How can a binder grip a surface made mostly of greasy side chains and backbone, with charged residues scattered among them? It has to fit the hydrophobic groups closely while finding partners for the polar atoms it covers. That is the problem a nanobody (VHH) faces at this site on a BFN domain-containing protein.

The target sequence is: MLIEMKVEGLLFDPRSGMYILLLQQVDGEETLPIWIGKPEADSIALALGKVLTPRPLTHDLIKNILDELEVRITKVVITDLIDNTYYALIYTHDGIREKTIDSRPSDAVAIALRVQAPIFVEEGIFELRKADELEEWLKNLKPEDFGNIM

The starting nanobody is: EVQLLESGGGEVQPGGSLRLSCAASGFTFKWASMSWYRQAPGKQREWVSTINPFGVTYYAESVKGRFTISRDNAKNTLYLQMSSLRAEDTAVYYCAAKLLLVGVPGKDYDPNAIYWGQGTLVTVKP

Computed backbone of the complex, before any changes:
């Protein structure tokens, strides 16, 4: 069963230098945190801010290529969690057939935001992930990790 | 636009209590690390207490056991309950926010920025 999600935002993790993509269930209470790298976080931030760049960046180029080939992205789905790695599928349709493309969640979300495609998570993901992962991360953050001790 | 408005300051006798409030708007409050700072006349601003988004609290040694920081995410409000007040607690108290949620629809916040309120004066009478 697919659960529709929206991007709540990006959290910065000062300990790792990575970012946390925070997905929130549409019309529900489930939250899914996914640690992603800075380049992918920057791309997602640009899409969230609707920032226009002078030249197409990688995710813009991917969108442009699919547009020229008349292939529409219909949805993205975060499908699996295996060995602490999340997997995603980008669903496409060329007017005749639906196909899927394997993707990192970060890339799938970056592209979905640009084409305004809905984002889903397989319901079983919430049973596989550590329910308190975000809570544990927050508990271990100290004031000095935010640069506001003095 | 980020706004922080402190209230609840005033005059109190030694050993007394006050509760400070900080009303926040213009950002996702539940994902902010919220702090109190204070500045006595002629001194540098000093850190008092911090509460992170999960509710974990930290205190300066000078206020441990006397001050309690708390937050109400439904009301976008930060609190500081001050008890057993002393003359050295006299200061202007400032609310501060550091935003953890740096990428949101329509906004891209600087993860290193600290946002400040205007302050509220607490005077502990001799």
């Amino acid at each position: 069963m697919l659960i529709e999600m929206k991007v709540e935002g990006l959290l910065f993790d000062p300990r790792s230098g990575m970012y946390i993509l925070l997905l929130q269930q549409v019309d529900g209470e489930e939250t899914l945190p996914i640690w992603i790298g800075k380049p992918e976080a920057d791309s997602i931030a640009l899409a969230l801010g609707k920032v226009l760049t002078p030249r197409p960046l990688t995710h813009d180029l991917i969108k442009n290529i699919l547009d020229e080939l008349e292939v529409r992205i219909t949805k993205v789905v975060i499908t699996d969690l295996i060995d602490n790695t999340y997997y995603a599928l980008i669903y496409t349709h060329d007017g005749i057939r639906e196909k899927t493309i394997d993707s990192r969640p970060s890339d799938a979300v970056a592209i979905a935001l640009r084409v305004q495609a809905p984002i889903f998570v397989e319901e079983g993901i919430f049973e596989l992930r550590k329910a308190d992962e975000l809570e544990e991360w927050l508990k271990n953050l100290k004031p000095e990790d935010f640069g506001n001790i003095m | 636009e980020v706004q922080l408005l402190e209230s609840g300051g005033g005059e109190v006798q030694p050993g007394g209590s006050l509760r400070l409030s900080c009303a926040a708007s213009g950002f996702t409050f539940k994902w902010a690390s919220m702090s109190w700072y204070r500045q006595a006349p002629g001194k540098q601003r000093e850190w008092v207490s911090t509460i992170n988004p999960f509710g974990v609290t930290y205190y300066a040694e000078s206020v441990k056991g006397r001050f309690t920081i708390s937050r109400d995410n439904a009301k976008n409000t930060l609190y500081l309950q001050m008890s057993s007040l002393r003359a050295e607690d006299t200061a202007v108290y400032y609310c501060a926010a550091k935003l953890l949620l740096v990428g949101v629809p329509g906004k891209d916040y600087d993860p290193n920025a600290i946002y400040w309120g205007q302050g509220t004066l607490v005077t502990v009478k001799p």

Numbering runs sequentially along each chain and follows no antibody scheme. However plausible they seem, all the structures and binding effects here are computed predictions, not measurements.

At the start, the binder's CDR3 loop makes backbone hydrogen bonds with target strand residues L10 and F12 and helix residue L48. CDR1 and CDR2 mainly meet the target's partly helical stretch from L134 onward. Each variant is made from, and compared with, the best design so far, called the incumbent.

## Position 33

What does S33M in CDR1 do?

It is predicted to be strongly beneficial, and the variant becomes the incumbent. Serine touches only target F146, whereas methionine also reaches L141 and D145. Binder N52 gains hydrogen bonds to the target backbone, while binder S35 loses its bond to target N148. The long, flexible side chain probably fills hydrophobic space that serine leaves open.

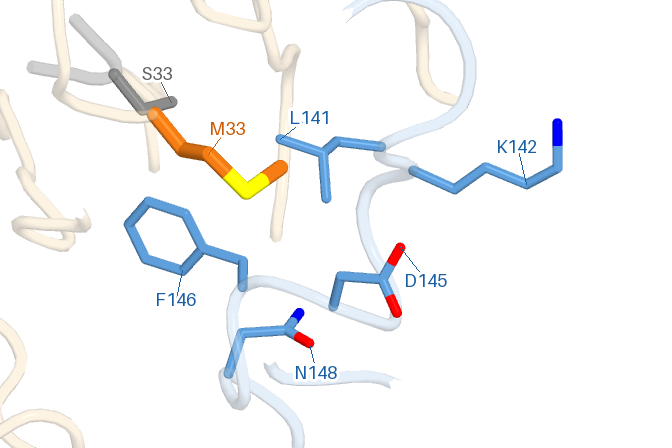
S33M is shown with the old side chain in gray, the new one in orange, and target residues including L141, D145 and F146 in blue. These views use one predicted model apiece and draw its polar contacts as dashes; some don't hold up in repeat predictions, and the text doesn't count them.

## Positions 103 and 108

How do G103A and D108I fare together in CDR3?

The variant ranks higher, and both changes are carried forward. Alanine keeps the backbone hydrogen bond to target L10 and adds packing against L10 and A45. Aspartate only grazes target A45, while isoleucine rests against A45 and G49. Nonpolar groups seem to suit this uncharged helix surface, though neither change can be credited alone.

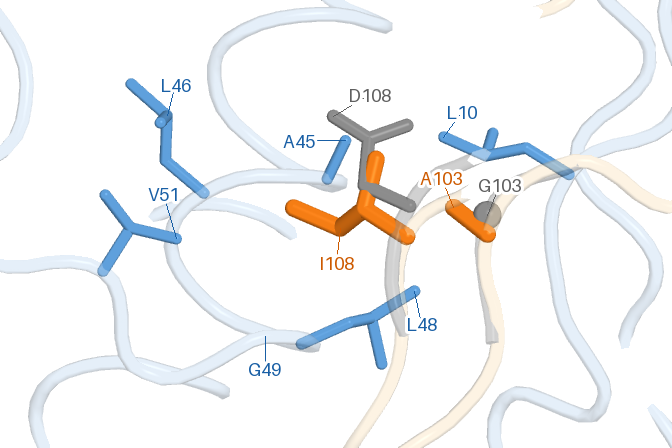
G103A and D108I appear with target L10, A45 and G49.

## Position 111

What follows from P111E in CDR3?

The change is predicted to be neutral, so the incumbent stays. Glutamate retains proline's contact with target F12 and adds a hydrogen bond to Y19. That bond may only repay the cost of drawing a charged group partly out of water.

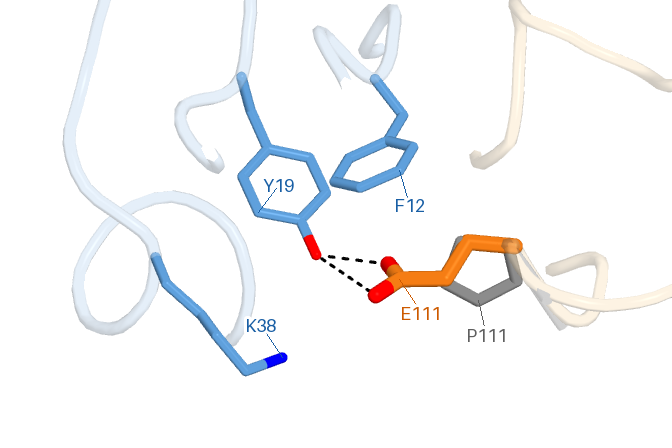
P111E is shown with target F12, Y19 and K38.

## Position 102

Where does V102L in CDR3 rank?

It ranks lower and is dropped. The backbone bond to target L10 survives, but leucine loses valine's contacts with target F12 and Y19, and binder P111 also parts from F12. Valine's compact, branched shape apparently fits these rings better.

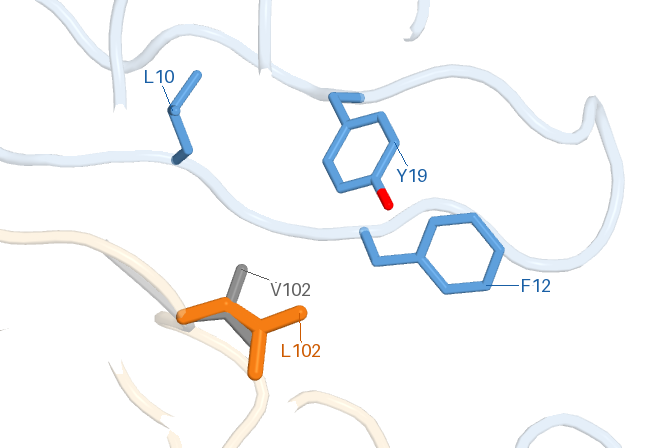
V102L appears beside target L10, F12 and Y19.

## Positions 31 and 98

What happens with W31K in CDR1 and K98L in CDR3?

The pair is predicted to be neutral and is not adopted. Tryptophan covers target L11, L22, L134 and L138; lysine keeps only L22 of these but forms a salt bridge with target E8. Binder L98 holds on to target F146 and adds I149. The gains may offset the uncovered leucines, but the effects cannot be separated.

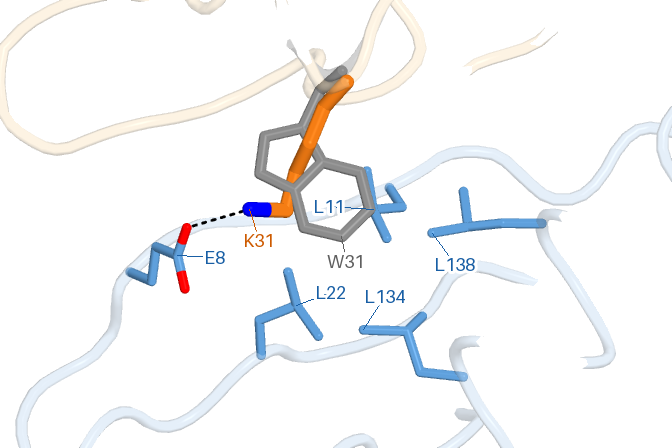
W31K is drawn with target E8, L11, L22, L134 and L138.

## Positions 53 and 111

How does P53E in CDR2 combine with P111Q in CDR3?

Together they are expected to hurt, and both prolines stay. Glutamate still touches target L138, while glutamine keeps target F12 and hydrogen-bonds to Y19. Binder K30 gains a salt bridge to target E8, but some packing against target G9, L134 and P143 disappears. Since P111E is neutral, a charge beside hydrophobic L138 is the likelier culprit.

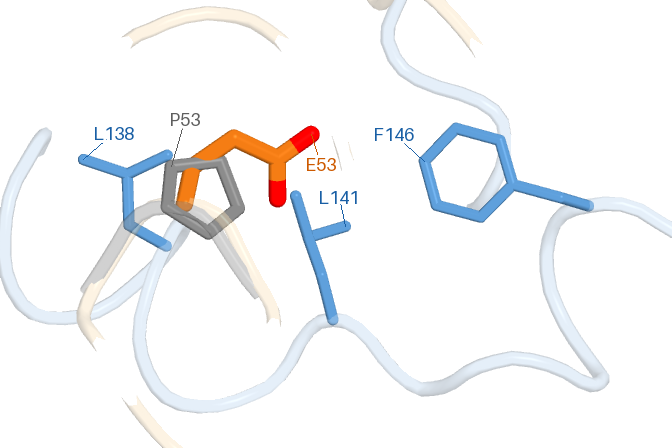
P53E appears with target L138, L141 and F146.

## Positions 101 and 103

What is the effect of L101F with A103I in CDR3?

It is predicted to be deleterious, so the incumbent holds. Phenylalanine adds target E8 to its contacts and isoleucine adds target Y19. However, binder P105 and G106 lose their hold on target L48, and binder I108 leaves target G49. The extra bulk may lever the loop off the helix.

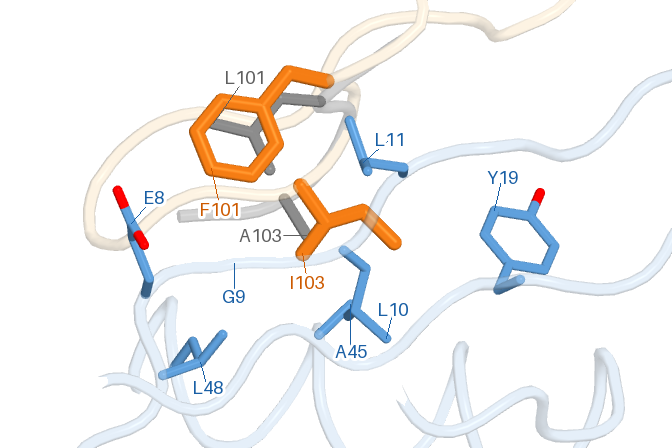
L101F and A103I are shown with target E8, L10, Y19, A45 and L48.

## Positions 101 and 103 again

And what of L101V with A103L?

This variant ranks far lower and is set aside. Valine keeps target L11 but gives up G9 and L10. Binder L103 reaches target L48, yet loses its backbone hydrogen bond to L10, and binder P105 slips off L48. The loop's pairing with the target strand is probably disturbed.

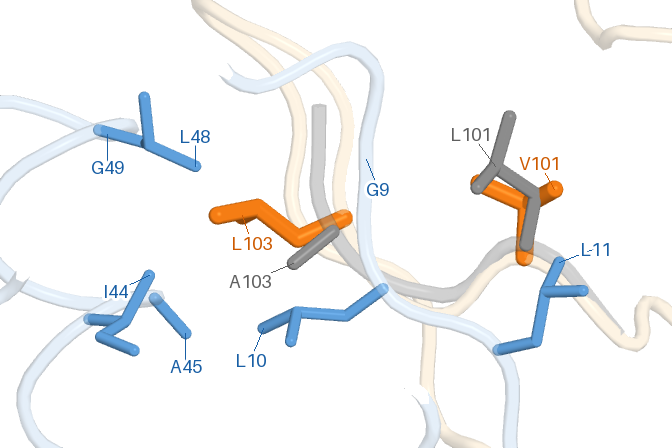
L101V and A103L appear with target G9, L10, L11, A45 and L48.

## Positions 56 and 108

How do V56S in CDR2 and I108P in CDR3 compare with the incumbent?

They are expected to hurt greatly, and neither is kept. Serine trades packing against target K139 for a hydrogen bond to its backbone. Proline loses target A45 and scarcely brushes G49, while other CDR3 contacts with target F12 and W137 fall away. Lost hydrophobic cover and a constrained loop backbone could both contribute.

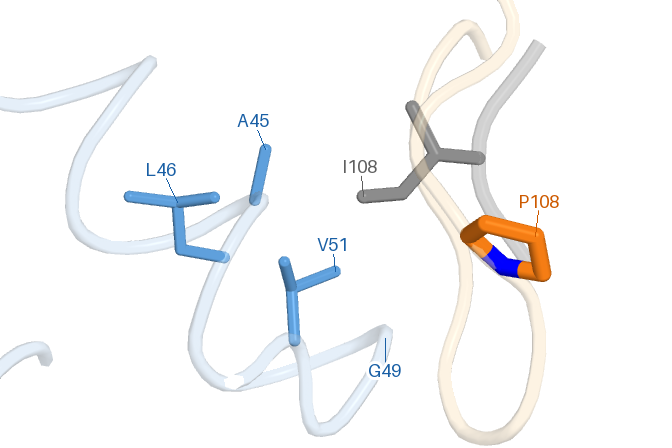
I108P is drawn beside target A45, L46, G49 and V51.

## Another pairing at 101 and 103

What comes of L101A with A103Y in CDR3?

The combination is predicted to be strongly deleterious and is discarded. Alanine hardly reaches target L10 and L11. Tyrosine keeps the backbone bond and adds target Y19, but binder I108 loses target A45 and G49. Plausibly, the small residue leaves a gap while the large one displaces its neighbor.

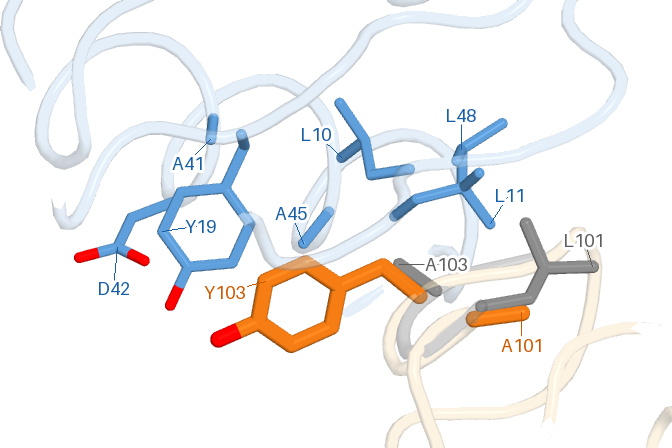
L101A and A103Y are shown with target L10, L11, Y19 and A45.

## Positions 30 and 101

Where do K30Y in CDR1 and L101Q in CDR3 leave the design?

It ranks about the same, and the incumbent remains. Lysine only skims target E8, whereas tyrosine leans on target L138. Glutamine keeps target L11 but loses G9 and L10. The tyrosine may compensate, or position 101 may tolerate a polar residue of roughly leucine's size.

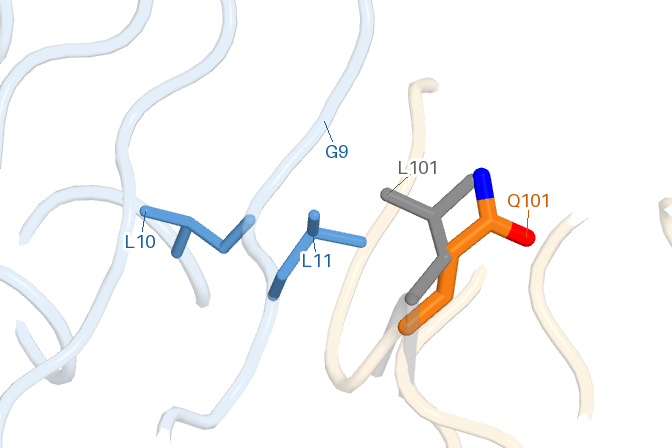
L101Q appears with target G9, L10 and L11.

## Positions 52 and 100

What do N52M in CDR2 and L100F in CDR3 bring?

They are expected to hurt and are left behind. Methionine touches target L141 but cannot reproduce asparagine's hydrogen bonds to the backbone of L138 and L141. Phenylalanine adds target L138, while binder M33 loses target L141 and K142. Either the missing bonds or crowding around M33 could be responsible.

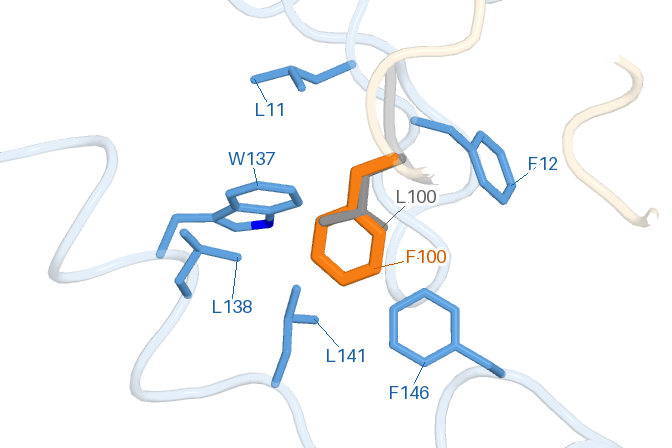
L100F is shown among target F12, W137, L138, L141 and F146.

## Position 98

How does K98F in CDR3 fare?

It is predicted to be neutral, so lysine stays. Both side chains lie against target F146, and no other contact shifts. An aromatic ring seems to offer little here beyond what lysine's hydrocarbon stem supplies.

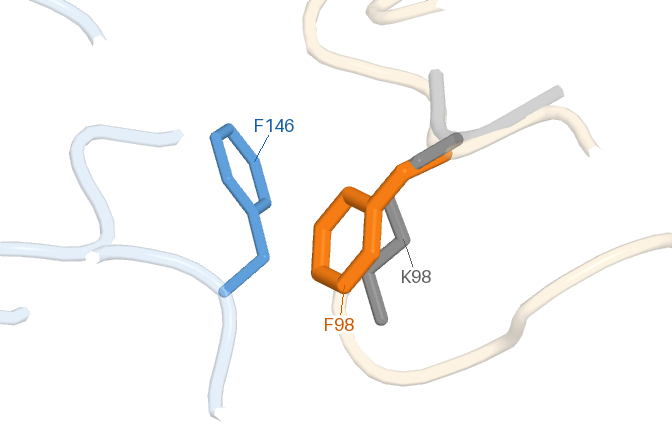
K98F is drawn beside target F146.

## Positions 53 and 54

What happens when CDR2 takes P53M and F54R?

The variant ranks lower and is not kept. Methionine adds target L141, and arginine retains phenylalanine's partners while forming a salt bridge with target E135. Elsewhere, binder W31 loses target L134 and binder L101 loses target L10. The local contacts do not explain the drop, though losing proline's rigidity might.

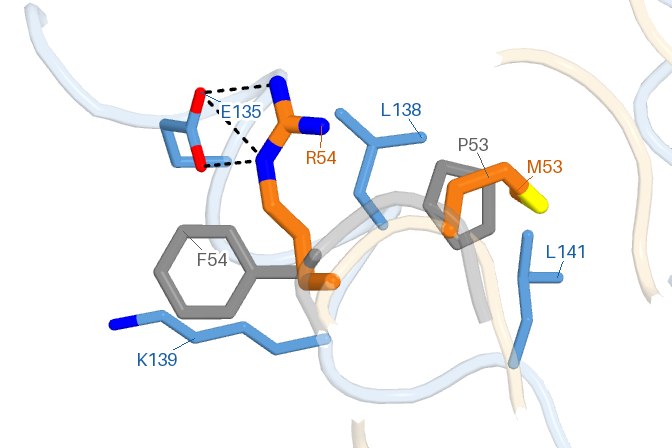
P53M and F54R appear with target E135, L138, K139 and L141.

## Positions 31 and 35

What happens when CDR1 takes W31Y and S35D?

The pair is expected to help, and this variant becomes the incumbent. Tyrosine keeps target L11, L22 and L138 but loses L134. Neither serine nor aspartate at binder position 35 touches the target consistently. Binder N52 gains a hydrogen bond to the backbone of target K139, and binder P53 reaches target L141. CDR2 may settle more closely, but the contacts do not show which change matters.

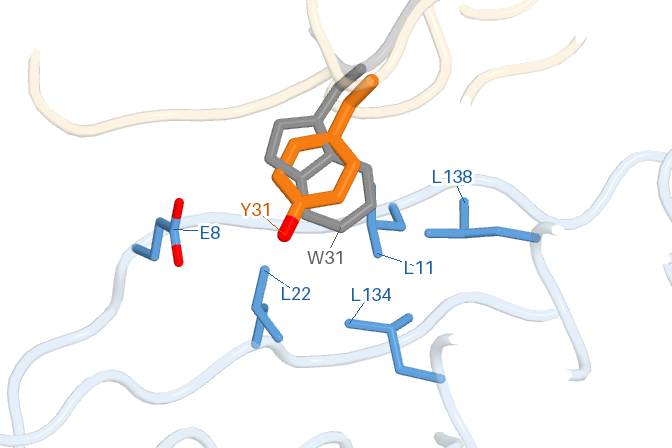
W31Y is shown with target L11, L22, L134 and L138.

## Positions 54 and 106

How do F54L in CDR2 and G106S in CDR3 rank?

They come out about level with the incumbent, which stays. Leucine meets target E135, L138 and K139 as phenylalanine does, and serine preserves the backbone bond to target L48. Binder P53 loses target L141, but the main interactions apparently need neither the ring nor the glycine.

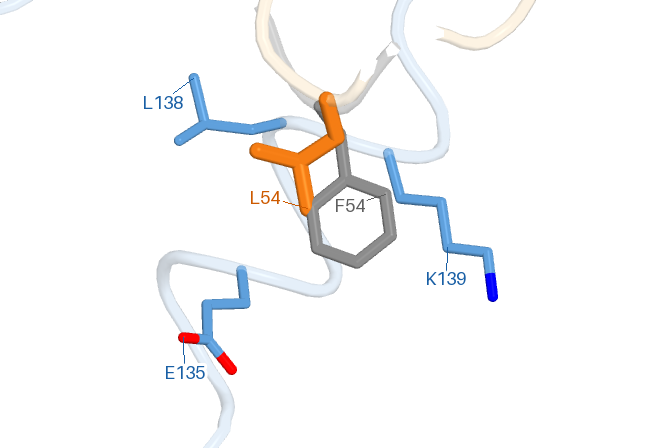
F54L appears beside target E135, L138 and K139.

## Position 103

What does A103L in CDR3 do alone?

It is predicted to be deleterious, so alanine is retained. Leucine keeps the same backbone bond and the same target partners, L10 and A45. Meanwhile, binder V102 loses target Y19, binder I108 loses target A45, and framework residue W47 loses target P143. The larger side chain seems to crowd its neighbors without gaining anything.

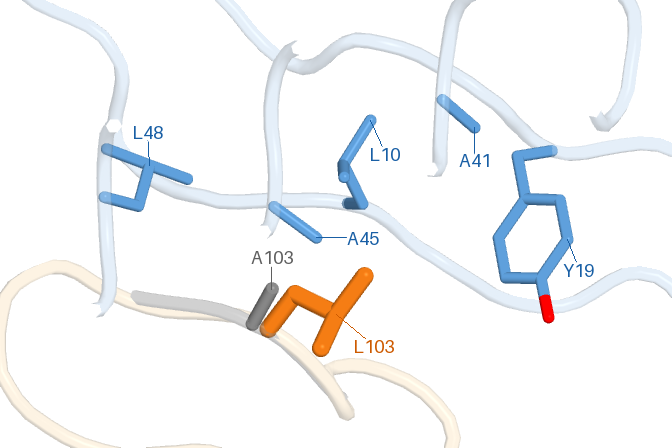
A103L is drawn with target L10, Y19, A45 and L48.

## The resulting design

Which design ranks highest overall?

It is the one carrying W31Y, S33M, S35D, G103A and D108I. It ranks far above the start, and its interface is predicted with confidence.

Its sequence is: EVQLLESGGGEVQPGGSLRLSCAASGFTFKYAMMDWYRQAPGKQREWVSTINPFGVTYYAESVKGRFTISRDNAKNTLYLQMSSLRAEDTAVYYCAAKLLLVAVPGKIYDPNAIYWGQGTLVTVKP

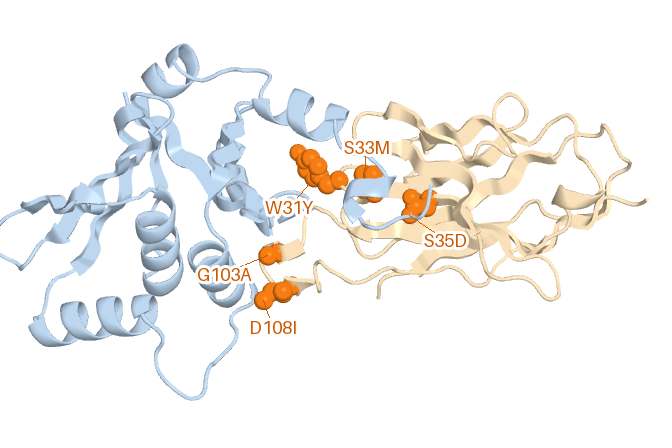
The whole final complex is shown with the target in pale blue, the binder in pale orange, and side chains that differ from the start as orange spheres.

## The target's preferences

What does this target want from a binder?

Around target L138, L141 and F146, the predictions favor hydrophobic cover, most clearly from a long, flexible methionine at binder position 33. The best design pairs this with tyrosine at 31 over the target's leucines, proline at 53, and N52 and Y58 hydrogen-bonding to the target backbone. Its D35 has no clear interface role.

Along the target strand, they favor backbone hydrogen bonds from binder positions 100, 102 and 103, with closely sized side chains: leucine at 100 and 101, valine at 102 and a small alanine at 103. At the nearby helix, they favor a backbone bond from binder position 106 to target L48 and a nonpolar isoleucine at 108. Binder positions 98 and 111 appear more tolerant.

The predictions disfavor bulk at 103 and leucine at 102. On the less certain evidence of paired changes, they also disfavor shrinking 101, replacing N52 or P53, and placing proline at 108. An added salt bridge or hydrogen bond is no assurance of better predicted binding, especially when nearby packing is lost.